Nanobody substitutions against a Hymenolepididae SUI1 domain-containing protein

The binder covered a patch of helices and adjoining loops on the target, a SUI1 domain-containing protein from Hymenolepididae. This surface mixed lysines and arginines with polar and hydrophobic side chains. All structures and binding effects described here came from computation, not measurement.

Target sequence: MKRDQNFRFYDPYADEEIEQPEDGLVHIRVHKQAIHKFVTTVSGVPEKYHLRTILKCCMREFGCKGGIKQNNEFNEVMLLQGDRRTGVYEFLTENNLVSPECIRVHGN

Starting nanobody: QVQLQESGGGLVQAGGSLRLSCAASGSSGSINMAGWYRQAPGKQREFVAISIRDVADYAGSVKGRFTISRDNAKNTVYLQMNSLEPEDTAVYYCNVQIGSRDYWGQGTQVTVSA

Here is the predicted structure of the unmutated complex.
């Protein structure tokens, strides 16, 4: 049984810049930290959506921890504990925040 | 066909309150995202408040004084502004997303006198 007190958010990209293609797309990726431990990253969200508000919605909806990493001066990346690829995709499209054709969900 | 009607601006003394309204009319769907922005003379437009679903967030300068809210039955967004300061003087713009489209109000002037 996992202990909530020992759960801490880990930033798998703390020492590296996350790739941000200039393709106008939102990229949803997952990173495996350990067996049964994943982190989802979401990059390319347009600045007008105030990524912190989207993060709060997602953390509440999925019951998970998360954070925002400053990738560089102009790019922020949302991070969510767990494999939230499907959940983020559905949140963004069902709330009409990002069109499905503007989202790339990566495997691996 | 969506039209935004902003109201509630005006002149108020420091320490006072105003409630801005932004009503969406026409053949509109539900509001997915709502926000308020403001622009003072000689400054860039700045973020004030945003609401997505039932979560709200605020610029640090207005947190604790301003509250964004909605009446979904009326497709109307509100900004309750309390403890107003002269630095809050600006044109306030409503921004809403309905469907996949963004809409902006034409702005309403708020002037806070010392």
């Amino acid at each position: 049984m996992k202990r909530d007190q020992n759960f801490r958010f880990y930033d798998p990209y703390a020492d590296e810049e996350i790739e941000q293609p200039e393709d106008g797309l939102v990229h949803i990726r997952v990173h495996k930290q350990a067996i049964h431990k994943f982190v989802t990253t979401v990059s390319g969200v347009p600045e007008k959506y105030h990524l912190r508000t989207i993060l709060k919605c997602c953390m509440r909806e999925f019951g998970c921890k998360g954070g925002i990493k400053q990738n560089n001066e102009f790019n922020e990346v949302m991070l969510l504990q767990g494999d939230r690829r499907t959940g983020v995709y559905e949140f963004l499209t069902e709330n009409n925040l990002v069109s499905p054709e503007c989202i790339r969900v990566h495997g691996n | 066909q969506v039209q935004l009607q902003e109201s509630g601006g005006g002149l108020v003394q420091a320490g006072g309150s105003l409630r801005l309204s932004c009503a969406a009319s026409g053949s509109s769907g539900s509001i997915n995202m709502a926000g308020w922005y403001r622009q003072a003379p000689g400054k860039q437009r700045e973020f004030v408040a945003i609401s997505i679903r039932d979560v709200a967030d605020y610029a640090g300068s207005v947190k604790g004084r301003f509250t964004i809210s909605r009446d979904n039955a009326k497709n109307t967004v509100y900004l309750q502004m309390n403890s107003l300061e002269p630095e809050d003087t600006a044109v306030y713009y409503c921004n809403v997303q309905i469907g996949s489209r963004d809409y902006w109000g034409q702005g309403t002037q708020v002037t806070v006198s010392a």

Residues are numbered sequentially along each chain, not by an antibody scheme. In the starting design, the binder's CDR2 loop lay along the target helix bearing Arg52, Thr53, Lys56, Cys57 and Arg60, while CDR1 and CDR3 reached target Lys48, Tyr49, Asn95 and Asn96. Each variant was built from and compared with the current lead, initially the starting design.

1. Asn32 to Leu and Asp54 to Thr gave reason to expect much weaker binding. Binder Asn32 had rested against target Asn95, and binder Asp54 had formed a salt bridge with target Arg60. The variant could not be placed reliably on the target, so its new contacts and the share of each substitution remained unknown.

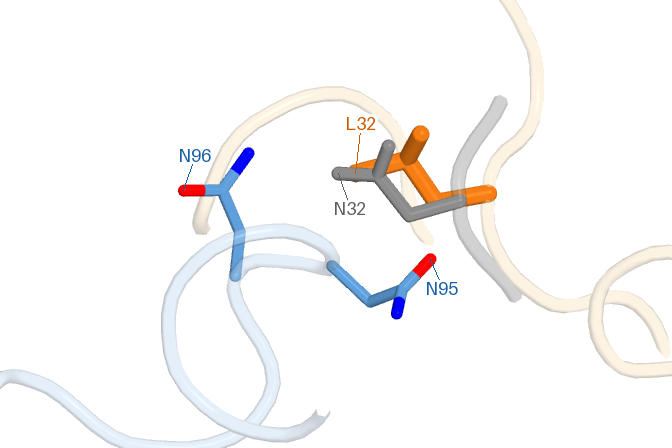
Binder Asn32 to Leu near target Asn95 and Asn96, with the old side chain gray, the new one orange and target residues blue. Only one of the repeated predictions is pictured each time, with dashes for its possible hydrogen bonds; the text goes by what most predictions agree on, which may be fewer bonds.

2. Ile50 to Asn and Ser100 to Glu, if tested, should come out far ahead of the current lead. Ile50 had packed against target His50 and Thr53; the asparagine kept the histidine contact and hydrogen-bonded to the threonine. Ser100 had no stable partner, whereas the glutamate hydrogen-bonded to target Ser99. Nearby, binder Ile52, Ala56 and Asp57 gained contacts with target Ile54, Lys56 and His50, respectively. Giving the target's hydroxyl groups polar partners plausibly helped. Both substitutions were carried forward.

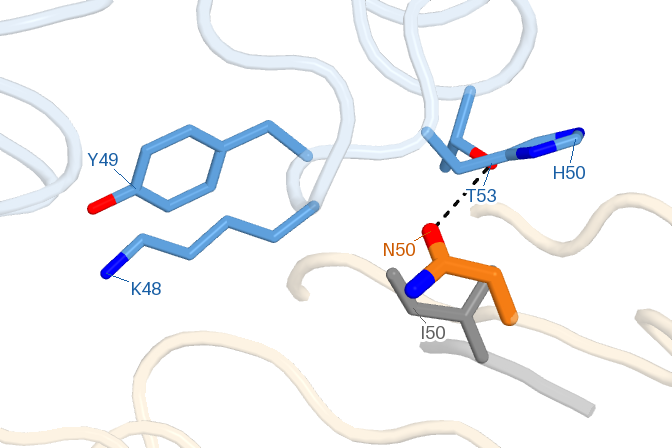
Binder Ile50 to Asn beside target Tyr49, His50 and Thr53.

3. Asn50 to Ile and Asp102 to Glu appeared detrimental to predicted binding. Isoleucine's hydrocarbon side chain could not keep the hydrogen bond to target Thr53, and the neighbouring CDR2 contacts gained in variant 2 disappeared. Either acid at binder position 102 only grazed target Lys48, making the reversal at position 50 the likelier cause.

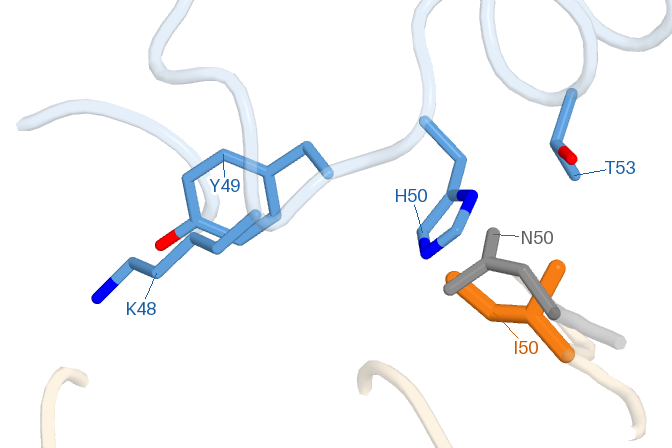
Binder Asn50 to Ile beside target Tyr49, His50 and Thr53.

4. Met33 to Trp, Gln97 to Phe and Gly99 to Thr were expected to weaken binding greatly. The tryptophan packed against target Tyr49 and Leu97. The phenylalanine leaned on target Asn96 but lacked glutamine's hydrogen bonds and its packing on target Tyr49 and Leu97. Binder position 99 stayed peripheral. Two large rings may have fitted this patch poorly.

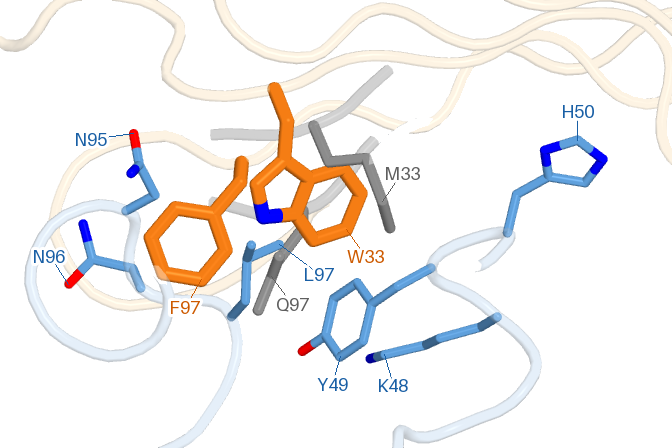
Binder Met33 to Trp and Gln97 to Phe around target Tyr49, Asn96 and Leu97.

5. Ile52 to Ser and Arg53 to Ala should, in a test, fall far behind the current lead. Ile52 had packed against target Thr53, Ile54 and Cys57. Binder Arg53 had paired with target Glu61 while sitting near the like charge of target Arg60. No dependable binding arrangement emerged, perhaps because a small, polar serine could not replace isoleucine's hydrophobic packing on the helix.

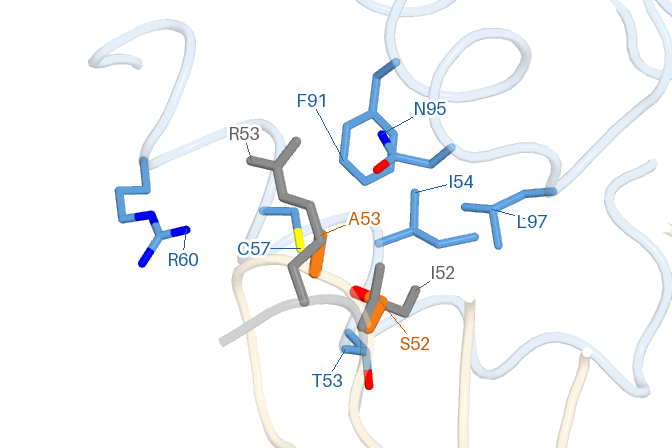
Binder Ile52 to Ser and Arg53 to Ala, overlaid on the earlier pose, near target Thr53, Ile54, Cys57 and Arg60.

6. Met33 to Phe and Glu100 to Ser appeared harmful to modelled binding. The flexible methionine had lain against target Tyr49, but the ring only brushed target Leu97. The serine lost the hydrogen bond to target Ser99, and binder Ile52 and Gln97 each lost some packing. Either substitution could have contributed.

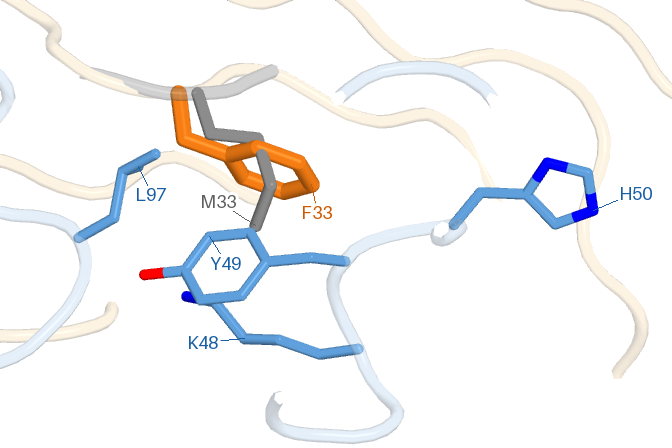
Binder Met33 to Phe near target Tyr49 and Leu97.

7. Asp54 to Ser, Asp57 to Val and Tyr58 to Phe gave reason to expect much weaker binding. The serine gave up the salt bridge to target Arg60, and the valine gave up those to target Arg52 and Lys56. The backbone at binder position 58 also lost its hydrogen bond to target Arg52. Added packing apparently did not compensate for removing negative charge opposite this basic helix.

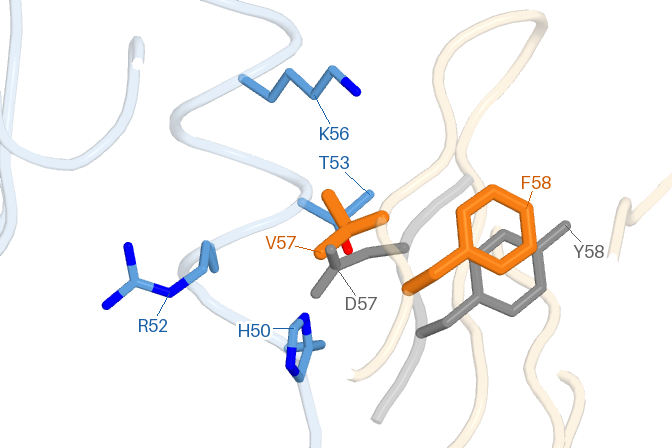
Binder Asp57 to Val and Tyr58 to Phe facing target His50, Arg52, Thr53 and Lys56.

8. Arg53 to Pro and Gln97 to Glu, if tested, should trail the current lead by a wide margin. Gln97 had hydrogen-bonded to target Tyr49 and the backbone of target Asn96. The variant's placement was too uncertain to assign contacts. Proline may have distorted CDR2, and a charged glutamate cannot donate hydrogen bonds as glutamine does.

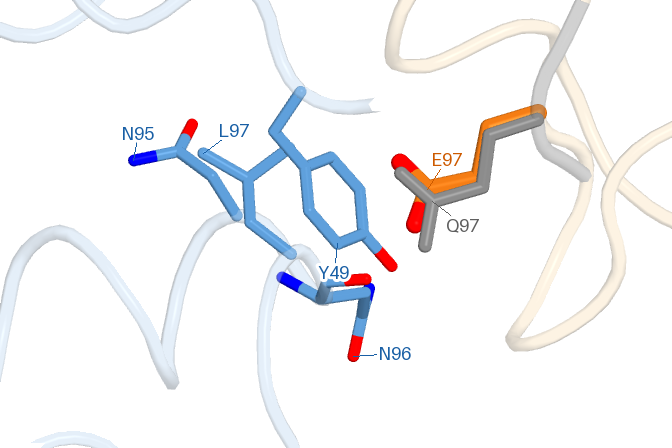
Binder Gln97 to Glu, overlaid on the earlier pose, near target Tyr49, Asn96 and Leu97.

9. Asp57 to Thr and Gly99 to Val appeared detrimental to computed binding. The threonine hydrogen-bonded to target His50 and Thr53 but could not keep the salt bridges to target Arg52 and Lys56. The valine found no lasting partner, and binder Gln97 lost its bond to the backbone of target Asn96. This again suggested that charge mattered at binder position 57.

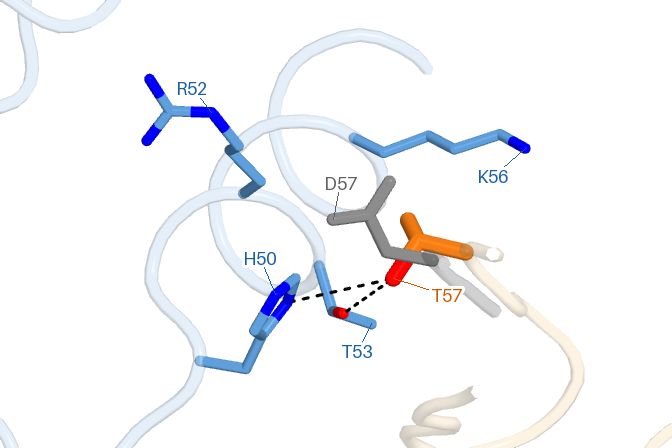
Binder Asp57 to Thr facing target His50, Arg52, Thr53 and Lys56.

10. Asn50 to Ile, Asp54 to Thr and Ala56 to Thr were expected to make binding far weaker. The replaced residues had supplied, in order, a hydrogen bond to target Thr53, a salt bridge to target Arg60 and a backbone hydrogen bond to target Lys56. Without a trustworthy model of the new complex, the effects of these CDR2 changes could not be separated.

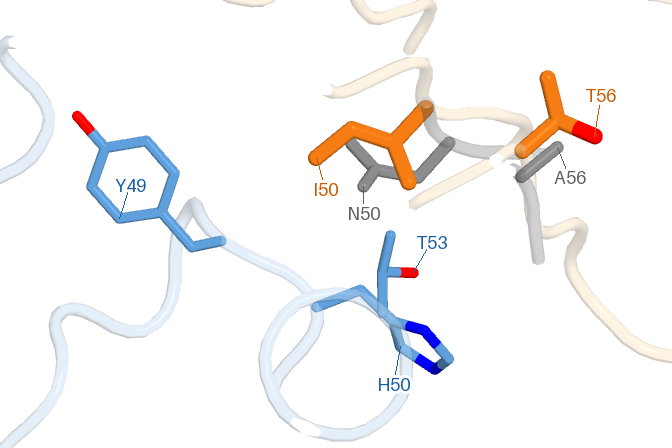
Binder Asn50 to Ile and Ala56 to Thr near target Tyr49, His50 and Thr53.

11. Met33 to Phe, Asn50 to Ile and Arg53 to Ile should finish far behind the current lead if tested. The old side chains had engaged target Tyr49, His50, Thr53 and Glu61, while the new ones could not be positioned with confidence. The first two substitutions had already appeared in variants predicted to be weaker, though never alone.

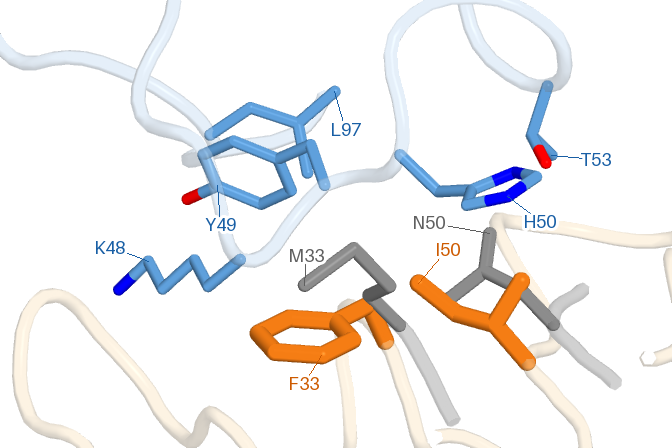
Binder Asn50 to Ile and Met33 to Phe near target Tyr49, His50, Thr53 and Leu97.

12. Arg53 to Ala and Gln97 to Leu appeared beneficial to predicted binding. The alanine gave up the salt bridge to target Glu61 but removed a positive charge near target Arg60. The leucine lost glutamine's hydrogen bonds and packed against target Lys48, Tyr49 and Leu97. Binder Glu100 gained contacts with target Lys48, Val98 and Ser99, although binder Asp57 lost its hydrogen bond to target His50. Less repulsion and a better hydrophobic fit were both plausible reasons, and the result pointed to Ile52 to Ser as the likelier problem in variant 5. This variant became the current lead.

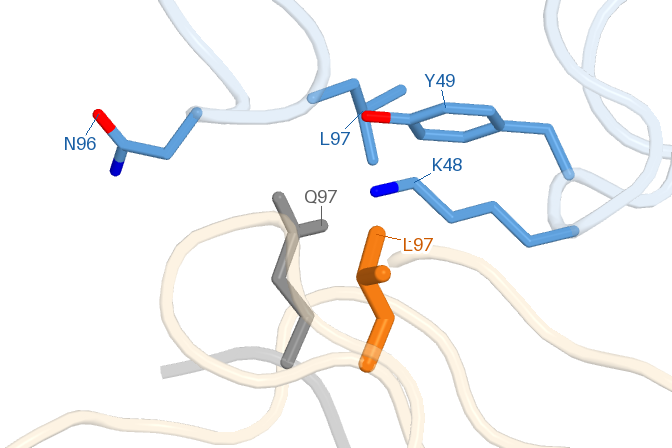
Binder Gln97 to Leu among target Lys48, Tyr49, Asn96 and Leu97.

13. Asp54 to Glu, Ala56 to Ile and Asp57 to Val gave reason to expect a large loss of binding. The glutamate scarcely reached target Arg60, and the isoleucine lacked alanine's backbone hydrogen bond to target Lys56. The valine packed against target Thr53, with no salt bridges to target Arg52 or Lys56. As in variant 7, a hydrophobic residue seemed a poor replacement for binder Asp57.

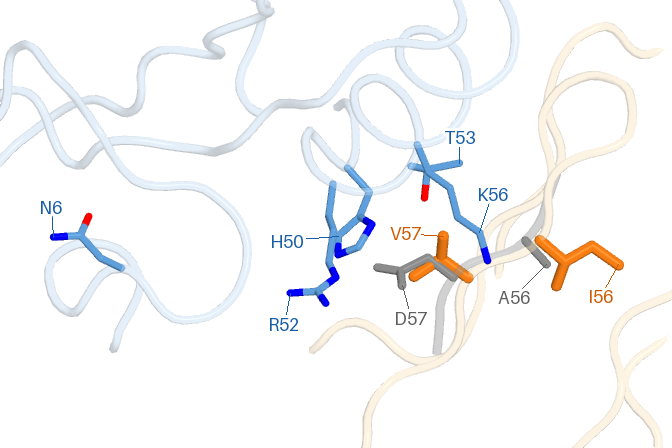
Binder Asp57 to Val and Ala56 to Ile facing target Arg52, Thr53 and Lys56.

14. Ala53 to Met, Asp54 to Pro and Tyr58 to Trp, if tested, should land far behind the current lead. Of the replaced residues, only Asp54 had made a firm contact, with target Arg60. The variant had no reliable placement, so contacts could not explain the loss, though proline might have forced CDR2 out of shape.

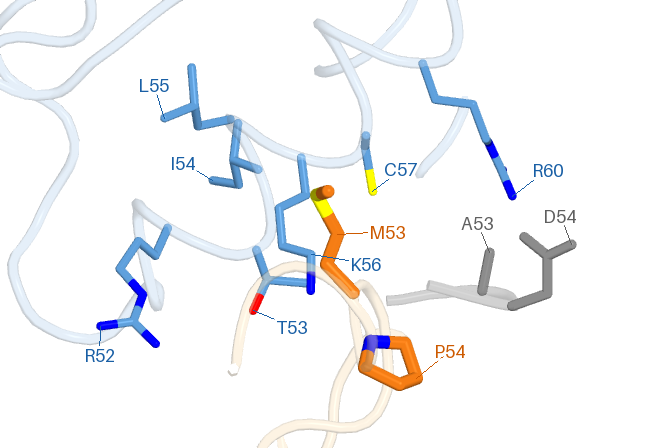
Binder Ala53 to Met and Asp54 to Pro, overlaid on the earlier pose, near target Lys56, Cys57 and Arg60.

15. Met33 to Phe and Leu97 to Gln appeared severely detrimental to modelled binding. The methionine had packed against target Tyr49 and His50, and the leucine against target Lys48, Tyr49 and Leu97. No convincing complex was obtained. Changing both may have broken up the hydrophobic packing around target Tyr49.

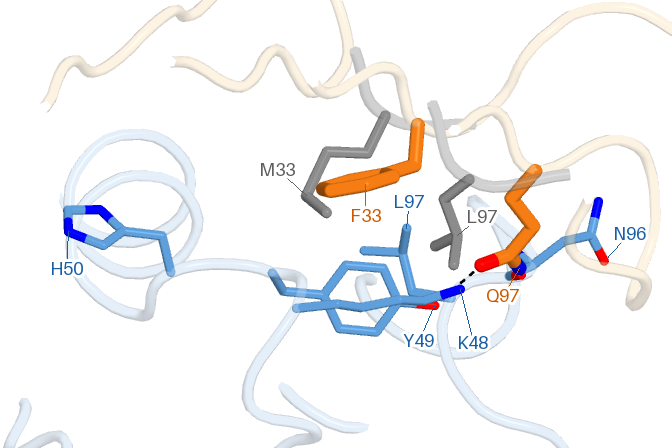
Binder Leu97 to Gln and Met33 to Phe around target Lys48, Tyr49, His50 and Leu97.

16. Asp54 to Glu, Gly99 to Lys and Asp102 to Ser gave reason to expect stronger binding. The glutamate only grazed target Arg60, losing the salt bridge, while binder Val55 gained packing on that arginine. The lysine had no stable partner, and the serine lay against target Lys48 as the aspartate had. These contacts did not clearly explain the gain. All three substitutions entered the current lead.

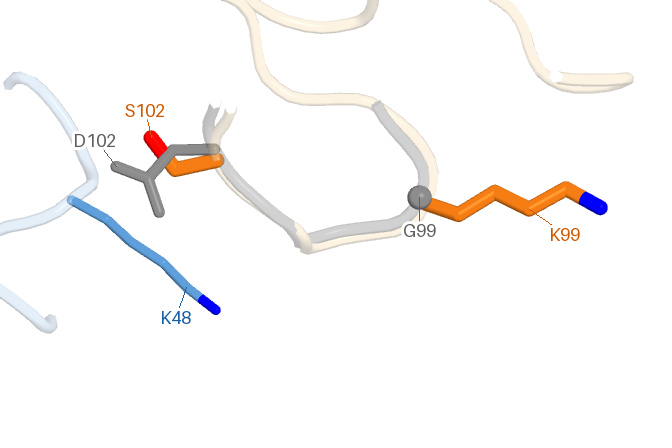
Binder Asp102 to Ser and Gly99 to Lys with target Lys48.

17. Asn32 to Ser, Tyr58 to Glu and Glu100 to Asn should come out behind the current lead if tested. The serine added a hydrogen bond to the backbone of target Asn96, but binder position 58 lost its backbone bond to target Arg52. The new asparagine still bonded to target Lys48 and Ser99, yet lost the packing on target Val98 and Ser99 and the bond to the latter's backbone. Its shorter side chain may have covered that loop less well.

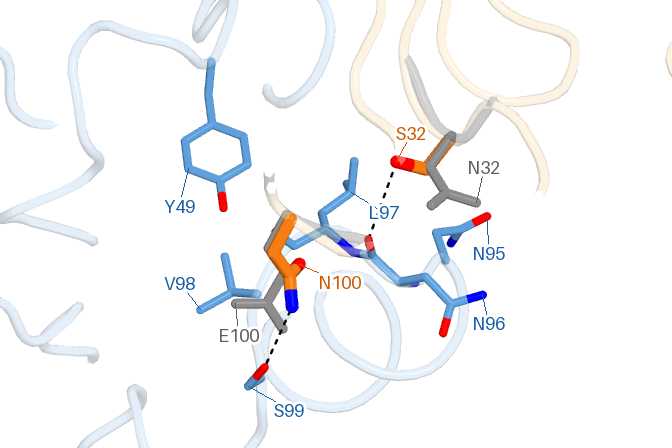
Binder Glu100 to Asn and Asn32 to Ser near target Asn96, Val98 and Ser99.

Variant 16 was the best design overall, with a confidently modelled interface and far better predicted binding than the start. It carried Ile50 to Asn, Arg53 to Ala, Asp54 to Glu, Gln97 to Leu, Gly99 to Lys, Ser100 to Glu and Asp102 to Ser.

Final nanobody: QVQLQESGGGLVQAGGSLRLSCAASGSSGSINMAGWYRQAPGKQREFVANSIAEVADYAGSVKGRFTISRDNAKNTVYLQMNSLEPEDTAVYYCNVLIKERSYWGQGTQVTVSA

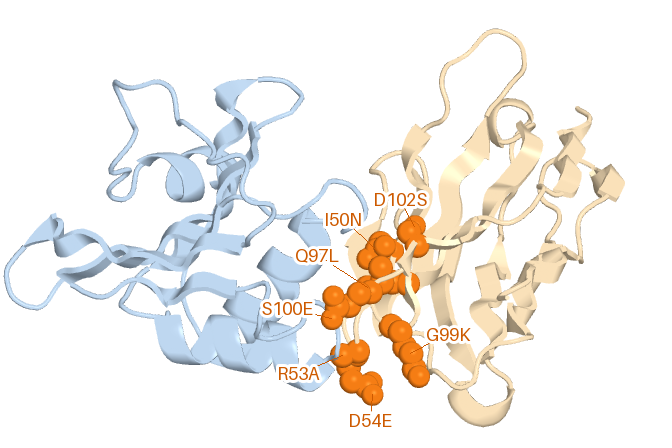
The whole final complex, with the target pale blue, the binder pale orange and side chains that differ from the start as orange spheres.

Because substitutions always came in groups, the preferences at single positions remained inferences. Along the target helix, the predictions favored binder Asn50 as a polar partner for target Thr53, hydrophobic Ile52 and Val55 around target Cys57, and acidic Asp57 opposite target Arg52 and Lys56. Backbone hydrogen bonds from binder Ala56 and Tyr58 supported this arrangement. At the target's loops, they favored nonaromatic hydrophobic side chains, binder Met33 and Leu97, against target Tyr49, and a long polar side chain, binder Glu100, across target Val98 and Ser99. Salt bridges from binder positions 53, 54 and 102 seemed dispensable. The predictions argued against variants with an aromatic ring at binder position 33, isoleucine at 50, serine at 52, proline at 53 or 54, a neutral residue at 57 or a shorter side chain at 100.